Side-chain swaps in a nanobody modeled against a YbaB/EbfC family protein

Target, a YbaB/EbfC family nucleoid-associated protein from Aestuariivivens sediminis: MFGDMMSMMGKLKETQKKVEETKRCLDTISINALSDDGNIKITITANRIIKDIDINDSLLQDKVQLEKDLIFTLNKAIEQATKVNETELAAVAKEGLPNIPGLDMFK

Starting nanobody: QVQLVESGGGLVQAGGSLRLSCAASRRTEGIFYMAWFRQAPGKEREFVAKISWDDGSTTYGDSVKGRFTISRDKGKNTVYLQMDSLKPEDTAVYYCAATLVDYRGNSAEYYMYWGQGTQVTVSS

Backbone model:
Amino acid sequence: MFGDMMSMMGKLKETQKKVEETKRCLDTISINALSDDGNIKITITANRIIKDIDINDSLLQDKVQLEKDLIFTLNKAIEQATKVNETELAAVAKEGLPNIPGLDMFK
Amino acid sequence: QVQLVESGGGLVQAGGSLRLSCAASRRTEGIFYMAWFRQAPGKEREFVAKISWDDGSTTYGDSVKGRFTISRDKGKNTVYLQMDSLKPEDTAVYYCAATLVDYRGNSAEYYMYWGQGTQVTVSS
């Protein structure tokens, strides 16, 4: 029992290390988000770090529309990045979770 | 958003050829990859081929390697699948897909834009 607990704790630490490594690798995954008319393109990482904002010059003459479209596109980028982030981290966590011996005996 | 329309499906004899087209009806800015997937009745969706929108590099599923060729025309916002040496087991609905995620794998999970599909039937 004590040896099984130490082995399980070792697997949990290994999984934790893999999760942290995956978090760093998510910086290499780029996601593009576009406004509906394509006049704003935002490039964001799967860690939600914005790498680039590309705004068509036609929007520079309409501050209200620019701000509205930028807010929409930024939130879209964050949502898409969050989905990728959560998918990648869930896959790693699921793979690394150990079976806990004896837990099912109490059920 | 990006809308994809496939064409070129149909009935063909084994050993024959078909060329599928997939036209994007809206802007394709921001696309990293376009791909073809297929699904036969009662089977899981299968990766066929993908092409990097930027540099044109290609990847193929093992079952079609050497027989199928993916290409793209960025000026027409169109991707093509040339299918040669067709076999009855190539019979399926073929789907065009696109992704805005720079993902190197072949999982359909990361493709967020899909066409309606076009039927390809290969008779013996």

The site comprised a target strand (S30 to L34), adjoining loop residues including I29 and D37, and a helix bearing V84, T87 and E88. The nanobody met it with CDR1 and CDR3. Numbering is sequential along each chain, not an antibody scheme. All structures and binding effects were computational predictions, not measurements. Each round was compared with the parent sequence, the best design up to that point.

1. With R104P and M112D in CDR3, predicted affinity increased, and both swaps were carried forward. Neither original residue had a steady target contact. The new proline packed against P101 in the target's tail and may also have stiffened the loop, while D112 stayed off the interface. Their contributions could not be separated.

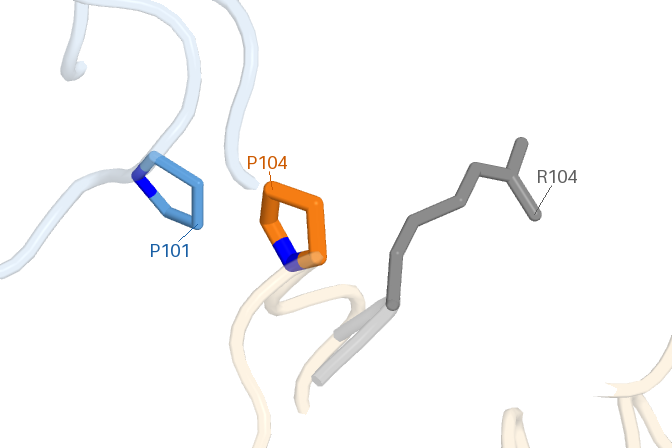
R104P beside target P101, with the old side chain in gray, the new one in orange and target residues in blue. Each close-up shows one of several predicted models, with close polar atoms joined by dashes; some don't hold up in repeat predictions, and the text doesn't count them.

2. For the variant with F32L in CDR1 and E109Q in CDR3, computed binding weakened, and the parent sequence stayed. The F32 ring had rested on target S30, I31 and N32, whereas leucine only grazed S30 and N32. Position 109 was marginal before and after, so poorer coverage of the strand was the likelier cause.

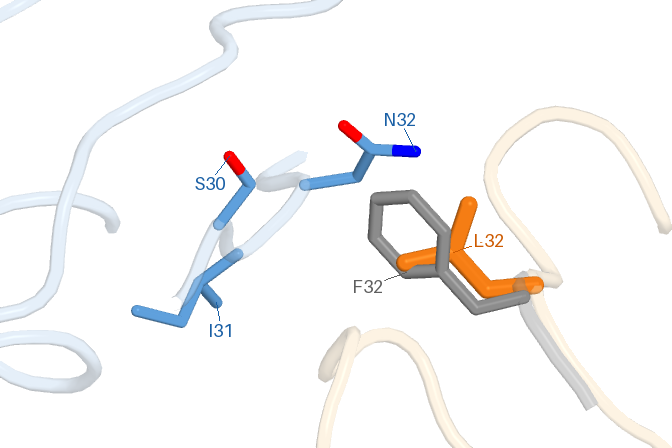
F32L with target S30, I31 and N32.

3. G30E in CDR1 with G105D in CDR3 gave a much worse predicted binder and was discarded. E30 kept glycine's backbone hydrogen bond to target N32 and added packing on L34. However, binder R27 lost contact with target G38, and position 105 lost its faint contact with P101. Replacing the flexible glycines may have strained the loops.

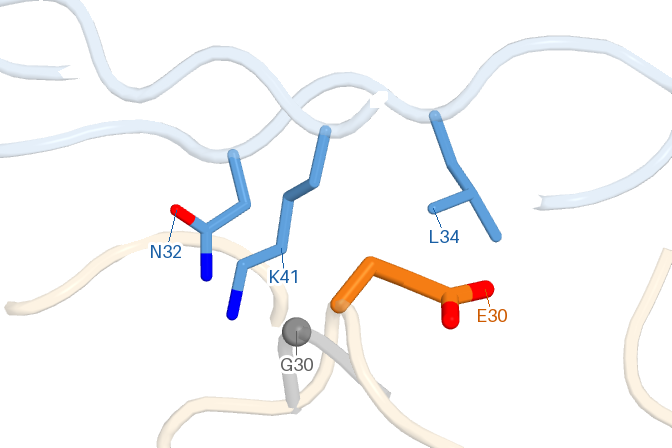
G30E with target N32, L34 and K41.

4. The modeling suggested that F32D with Y103T in CDR3 greatly loosened binding, and the pair was rejected. F32 had covered the target strand, while Y103 had packed on target N99, I100 and P101 and hydrogen-bonded to the N99 backbone. With both rings replaced by small polar groups, the nanobody could not be placed reliably.

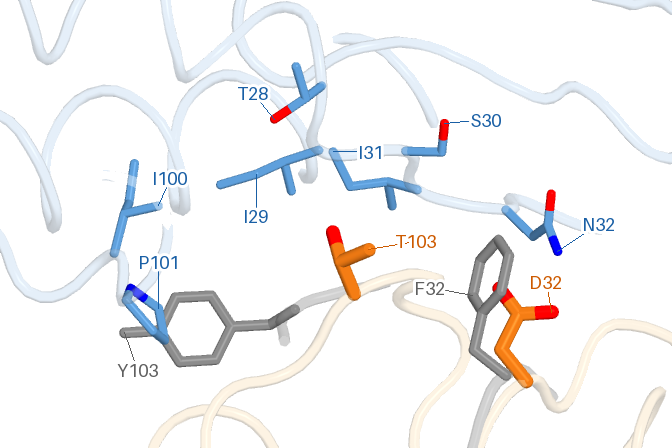
Y103T and F32D laid onto the parent's pose, near target S30 to N32, I100 and P101.

5. The CDR3 variant V101A with Y110F was dropped, with far weaker predicted binding. V101 had packed between target I31 and V84, but alanine only brushed the strand. Y110 had packed on V84 and E88 and hydrogen-bonded to E88; phenylalanine, lacking the hydroxyl, made no lasting contact. The pose shifted, bringing binder Y103 onto target I29 and V84.

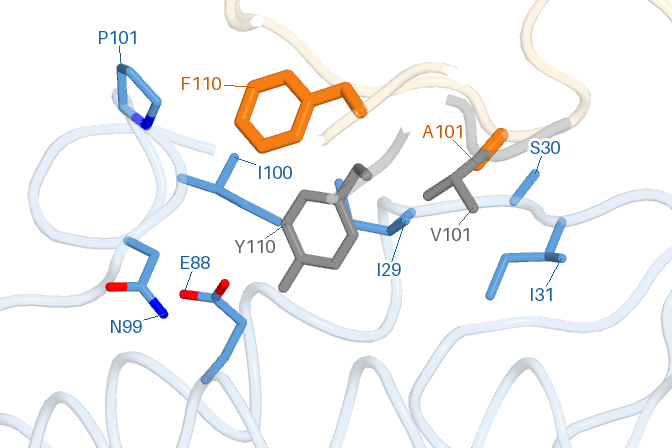
V101A and Y110F with target residues including S30, I31 and E88.

6. In a word, the prediction for G30D, Y103R and E109L was worse, so the parent sequence stood. D30 added packing on target L34, and L109 was clear of the target. R103 exchanged the tyrosine's tail contacts for I29 packing and a salt bridge with E88. In the shifted pose, binder V101 and Y110 left V84 and Y110 lost its bond to E88, which probably outweighed the gains.

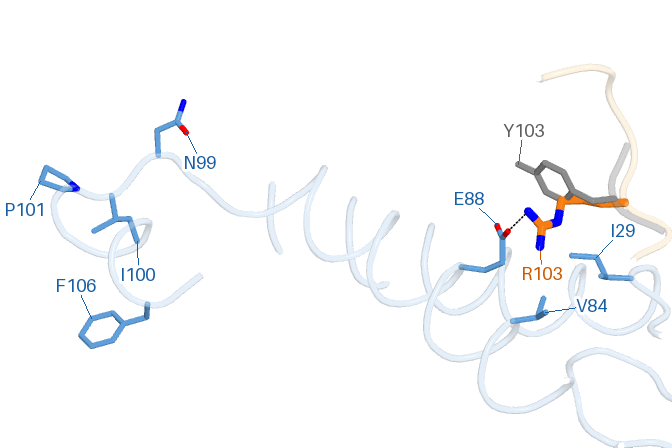
Y103R with target residues including I29, V84 and E88.

7. With F32Y and the CDR3 swaps T99S and E109I, predicted affinity rose, and all three were carried forward. Y32 preserved the aromatic packing on target S30, I31 and N32. Position 99 remained off the interface, and I109 skimmed target K83 and T87, where glutamate had skimmed T87 and N99. These small differences did not explain the gain.

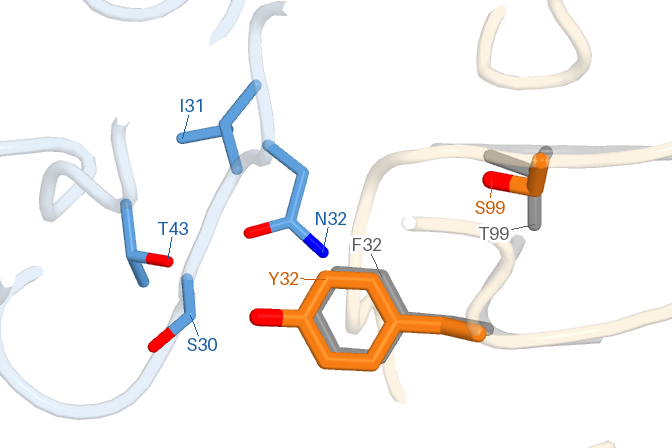
F32Y and T99S with target S30, I31, N32 and T43.

8. For the CDR3 variant L100T, D102Y and Y103R, computed binding strength fell, and the swaps were not kept. Positions 100 and 102 retained their packing and backbone hydrogen bonds with target N32 and S30, respectively. Y103 by now packed on target I29 and E88 and hydrogen-bonded to E88; arginine kept that packing and formed a salt bridge. Binder Y32 even gained a bond to N32, so the contacts left the loss unexplained.

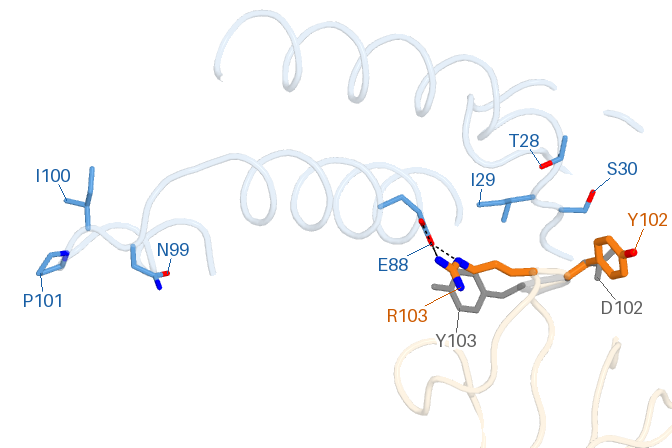
Y103R and D102Y with target residues including I29, S30 and E88.

9. Y33F in CDR1 with S52R in CDR2 was rated a probably better binder and became the parent sequence. Neither position contacted the target steadily, before or after. An indirect effect on loop shape or overall charge was possible, but the contacts gave no explanation.

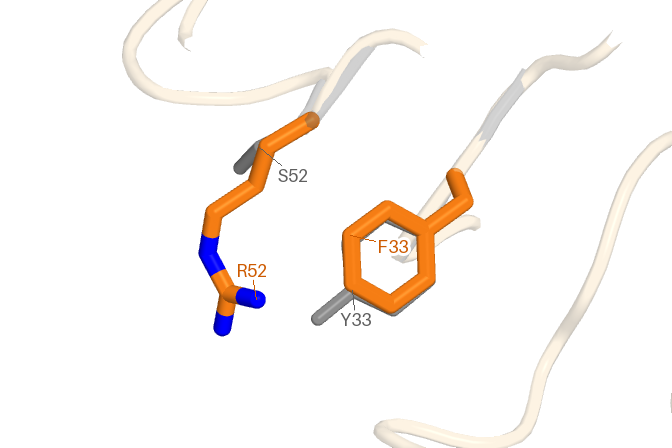
Y33F and S52R, with no target residue close enough to be drawn.

10. The modeling indicated that G30K with Y32Q sharply weakened binding, and both were set aside. G30 had bonded to target N32 through its backbone, and Y32 had lain on S30 and N32. No dependable pose emerged. Losing the ring, or placing lysine near target K41, could have been responsible.

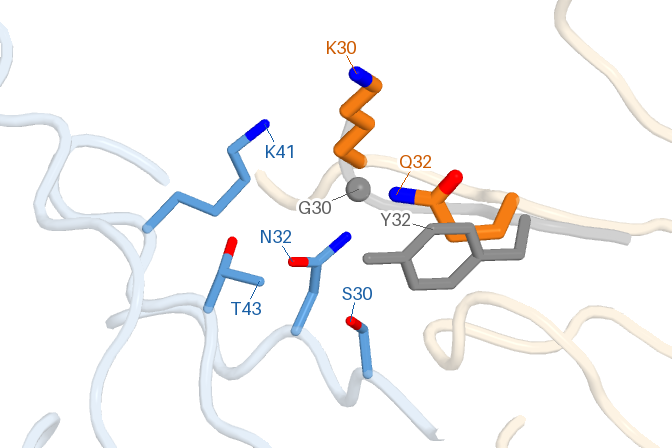
Y32Q and G30K laid onto the parent's pose, near target S30, N32, K41 and T43.

11. The G30D and Y103K variant was rejected, with weaker predicted binding. D30 packed on target L34 and formed a salt bridge with K41. K103 kept I29 and bonded to the T28 backbone but gave up the tyrosine's hold on E88. Binder R27 also left target D37, and Y32 left S30. The salt bridge and minor CDR3 gains apparently did not repay these losses.

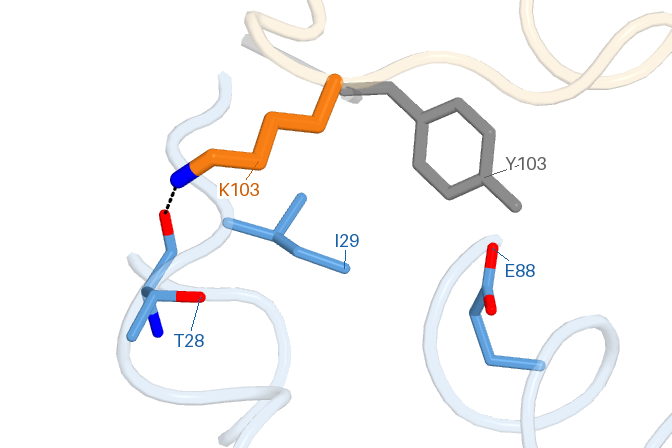
Y103K with target T28, I29 and E88.

12. The predicted verdict on Y103R with Y110L was much worse, and the parent sequence remained. R103 kept the packing on target I29 and E88, with a salt bridge replacing the hydrogen bond. L110 lost the tyrosine's contacts with V84 and E88 altogether, suggesting that a shorter, purely hydrophobic side chain could not hold the helix.

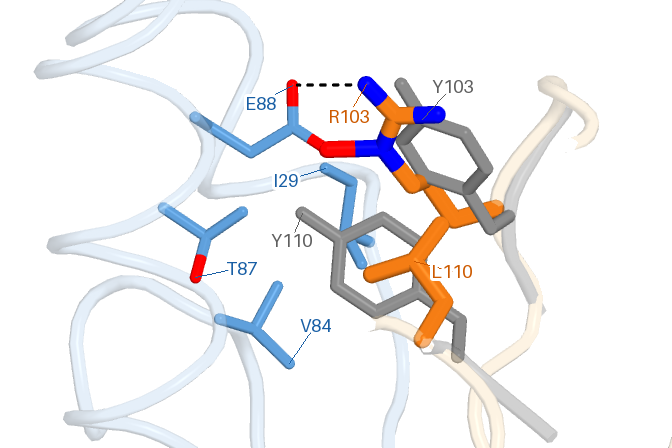
Y103R and Y110L with target I29, V84, T87 and E88.

13. With L100P, Y103W and Y110H, predicted affinity fell steeply, and none was retained. P100 kept a backbone bond with target N32 but lost leucine's packing there. W103 spread across target I29, V84, E88, N99 and I100 without tyrosine's hydrogen bond. H110 still touched V84 and bonded to E88 but no longer packed on it. Broader contact at 103 did not rescue the combination.

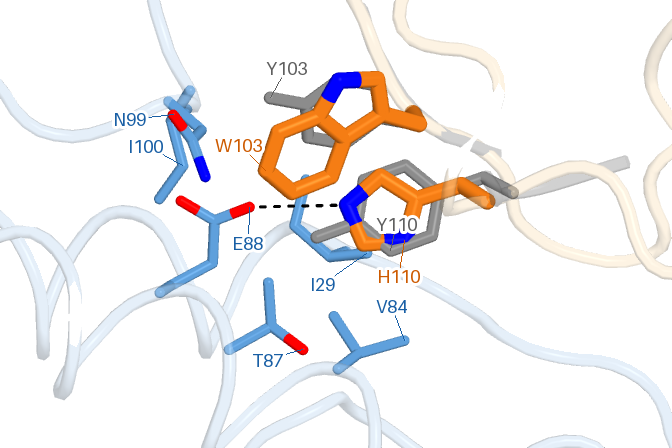
Y103W and Y110H with target residues including I29, V84, E88 and I100.

14. For G30S with D102R, computed binding strength dropped sharply, and the variant was discarded. Both original residues had hydrogen-bonded to the target strand through their backbones, G30 to N32 and D102 to S30. The variant had no reliable pose, so any disruption from the added bulk or reversed charge remained conjecture.

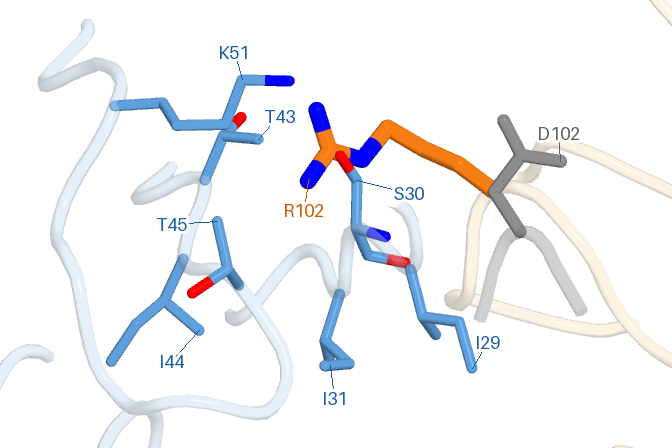
D102R laid onto the parent's pose, near target residues including S30, T45 and K51.

15. Y32E with Y103R was classed as a far worse predicted binder and was not adopted. E32 replaced the ring's strand packing with a hydrogen bond to target N32, and R103 left I29 and E88 to bond with T28. Binder R27 lost target D37, and Y110 stopped packing on E88. New polar contacts seemed a poor substitute for aromatic packing.

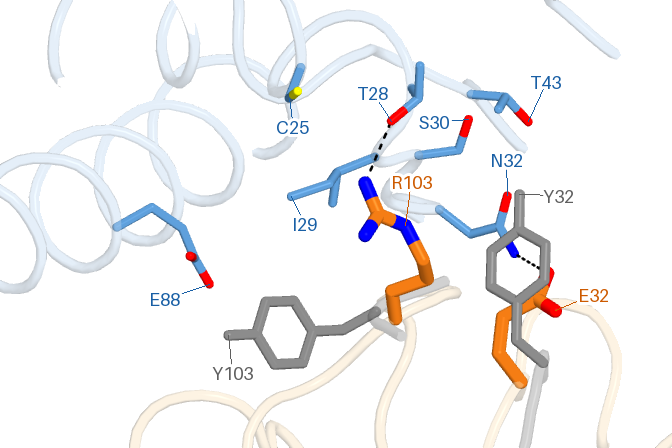
Y103R and Y32E with target residues including T28, S30, N32 and E88.

16. The modeled complex suggested that G30S with Y32F greatly loosened binding, so the parent sequence was kept. S30 on the binder held the backbone bond to target N32 and added L34 packing, while F32 covered the strand and added I31. No lost contact explained the result. Because phenylalanine had served in earlier parents, the glycine swap was the likelier cause, though it was not isolated.

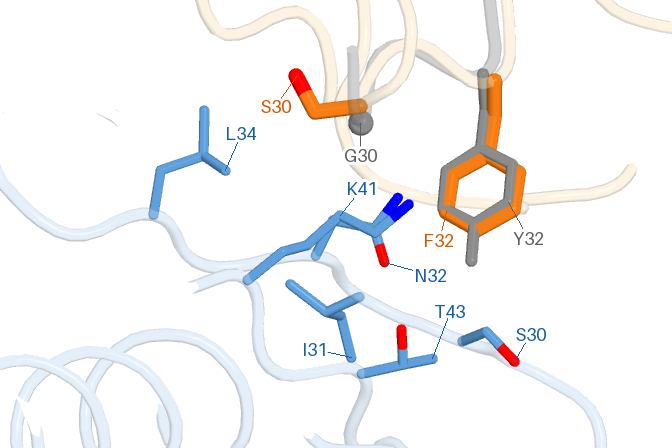
Y32F and G30S with target residues including S30, I31, N32 and L34.

17. The variant with R27F in CDR1, L100A and Y103S was dropped, with weaker predicted binding. F27 packed on target L34 and D36 to G38 but lacked arginine's hydrogen bond to the D37 backbone. A100 kept leucine's contacts with N32. S103 lost E88 and scarcely reached I29. Gains at binder D102 and I109 apparently did not compensate.

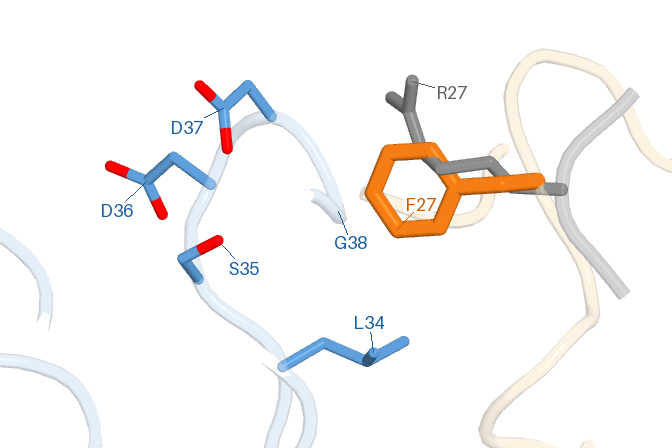
R27F with target L34 and S35 to G38.

18. In short, the prediction for Y32H with Y110F was far worse, and the pair was rejected. Y32 had covered target S30 and N32, and Y110 had held V84 and E88. With a smaller ring at 32 and no hydroxyl at 110, the nanobody found no convincing placement, consistent with a role for either tyrosine.

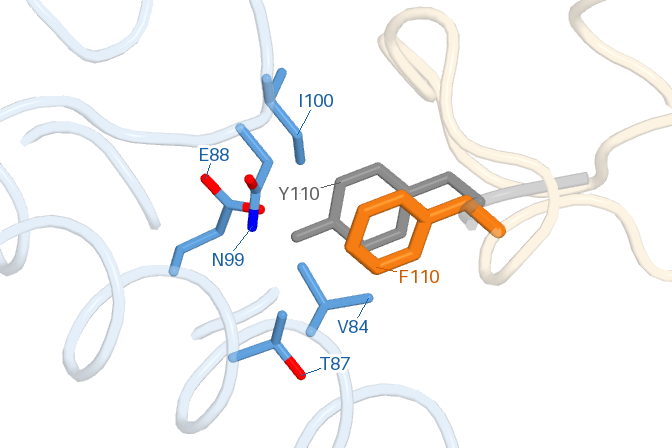
Y110F with target residues including V84, T87 and E88.

The best design came from round 9 and was predicted, with a confident interface, to bind far better than the start. It carried F32Y, Y33F, S52R, T99S, R104P, E109I and M112D.

Final nanobody: QVQLVESGGGLVQAGGSLRLSCAASRRTEGIYFMAWFRQAPGKEREFVAKIRWDDGSTTYGDSVKGRFTISRDKGKNTVYLQMDSLKPEDTAVYYCAASLVDYPGNSAIYYDYWGQGTQVTVSS

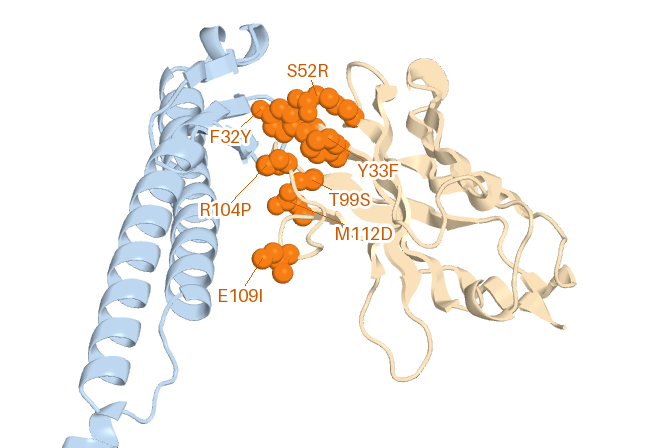
The final complex, with the target in pale blue, the binder in pale orange and side chains that differ from the start as orange spheres.

The predictions favored a binder that pairs with the target strand and also grips the helix. Binder L100 and D102 supplied backbone bonds to target N32 and S30, while hydrophobic V101 bridged I31 and V84. In CDR1, the favored residues were glycine at 30, a tyrosine or phenylalanine ring over the strand at 32, and R27 reaching target D37. Tyrosines at 103 and 110 suited the mixed surface of I29, V84 and E88, offering rings for packing and hydroxyls for the glutamate.

Although no swap was tested alone, the predictions disfavored any side chain at binder position 30, smaller or charged residues at 32, and replacement of Y103 or Y110, even where a salt bridge formed. The predicted gains came from rounds that preserved this core and mostly altered its surroundings.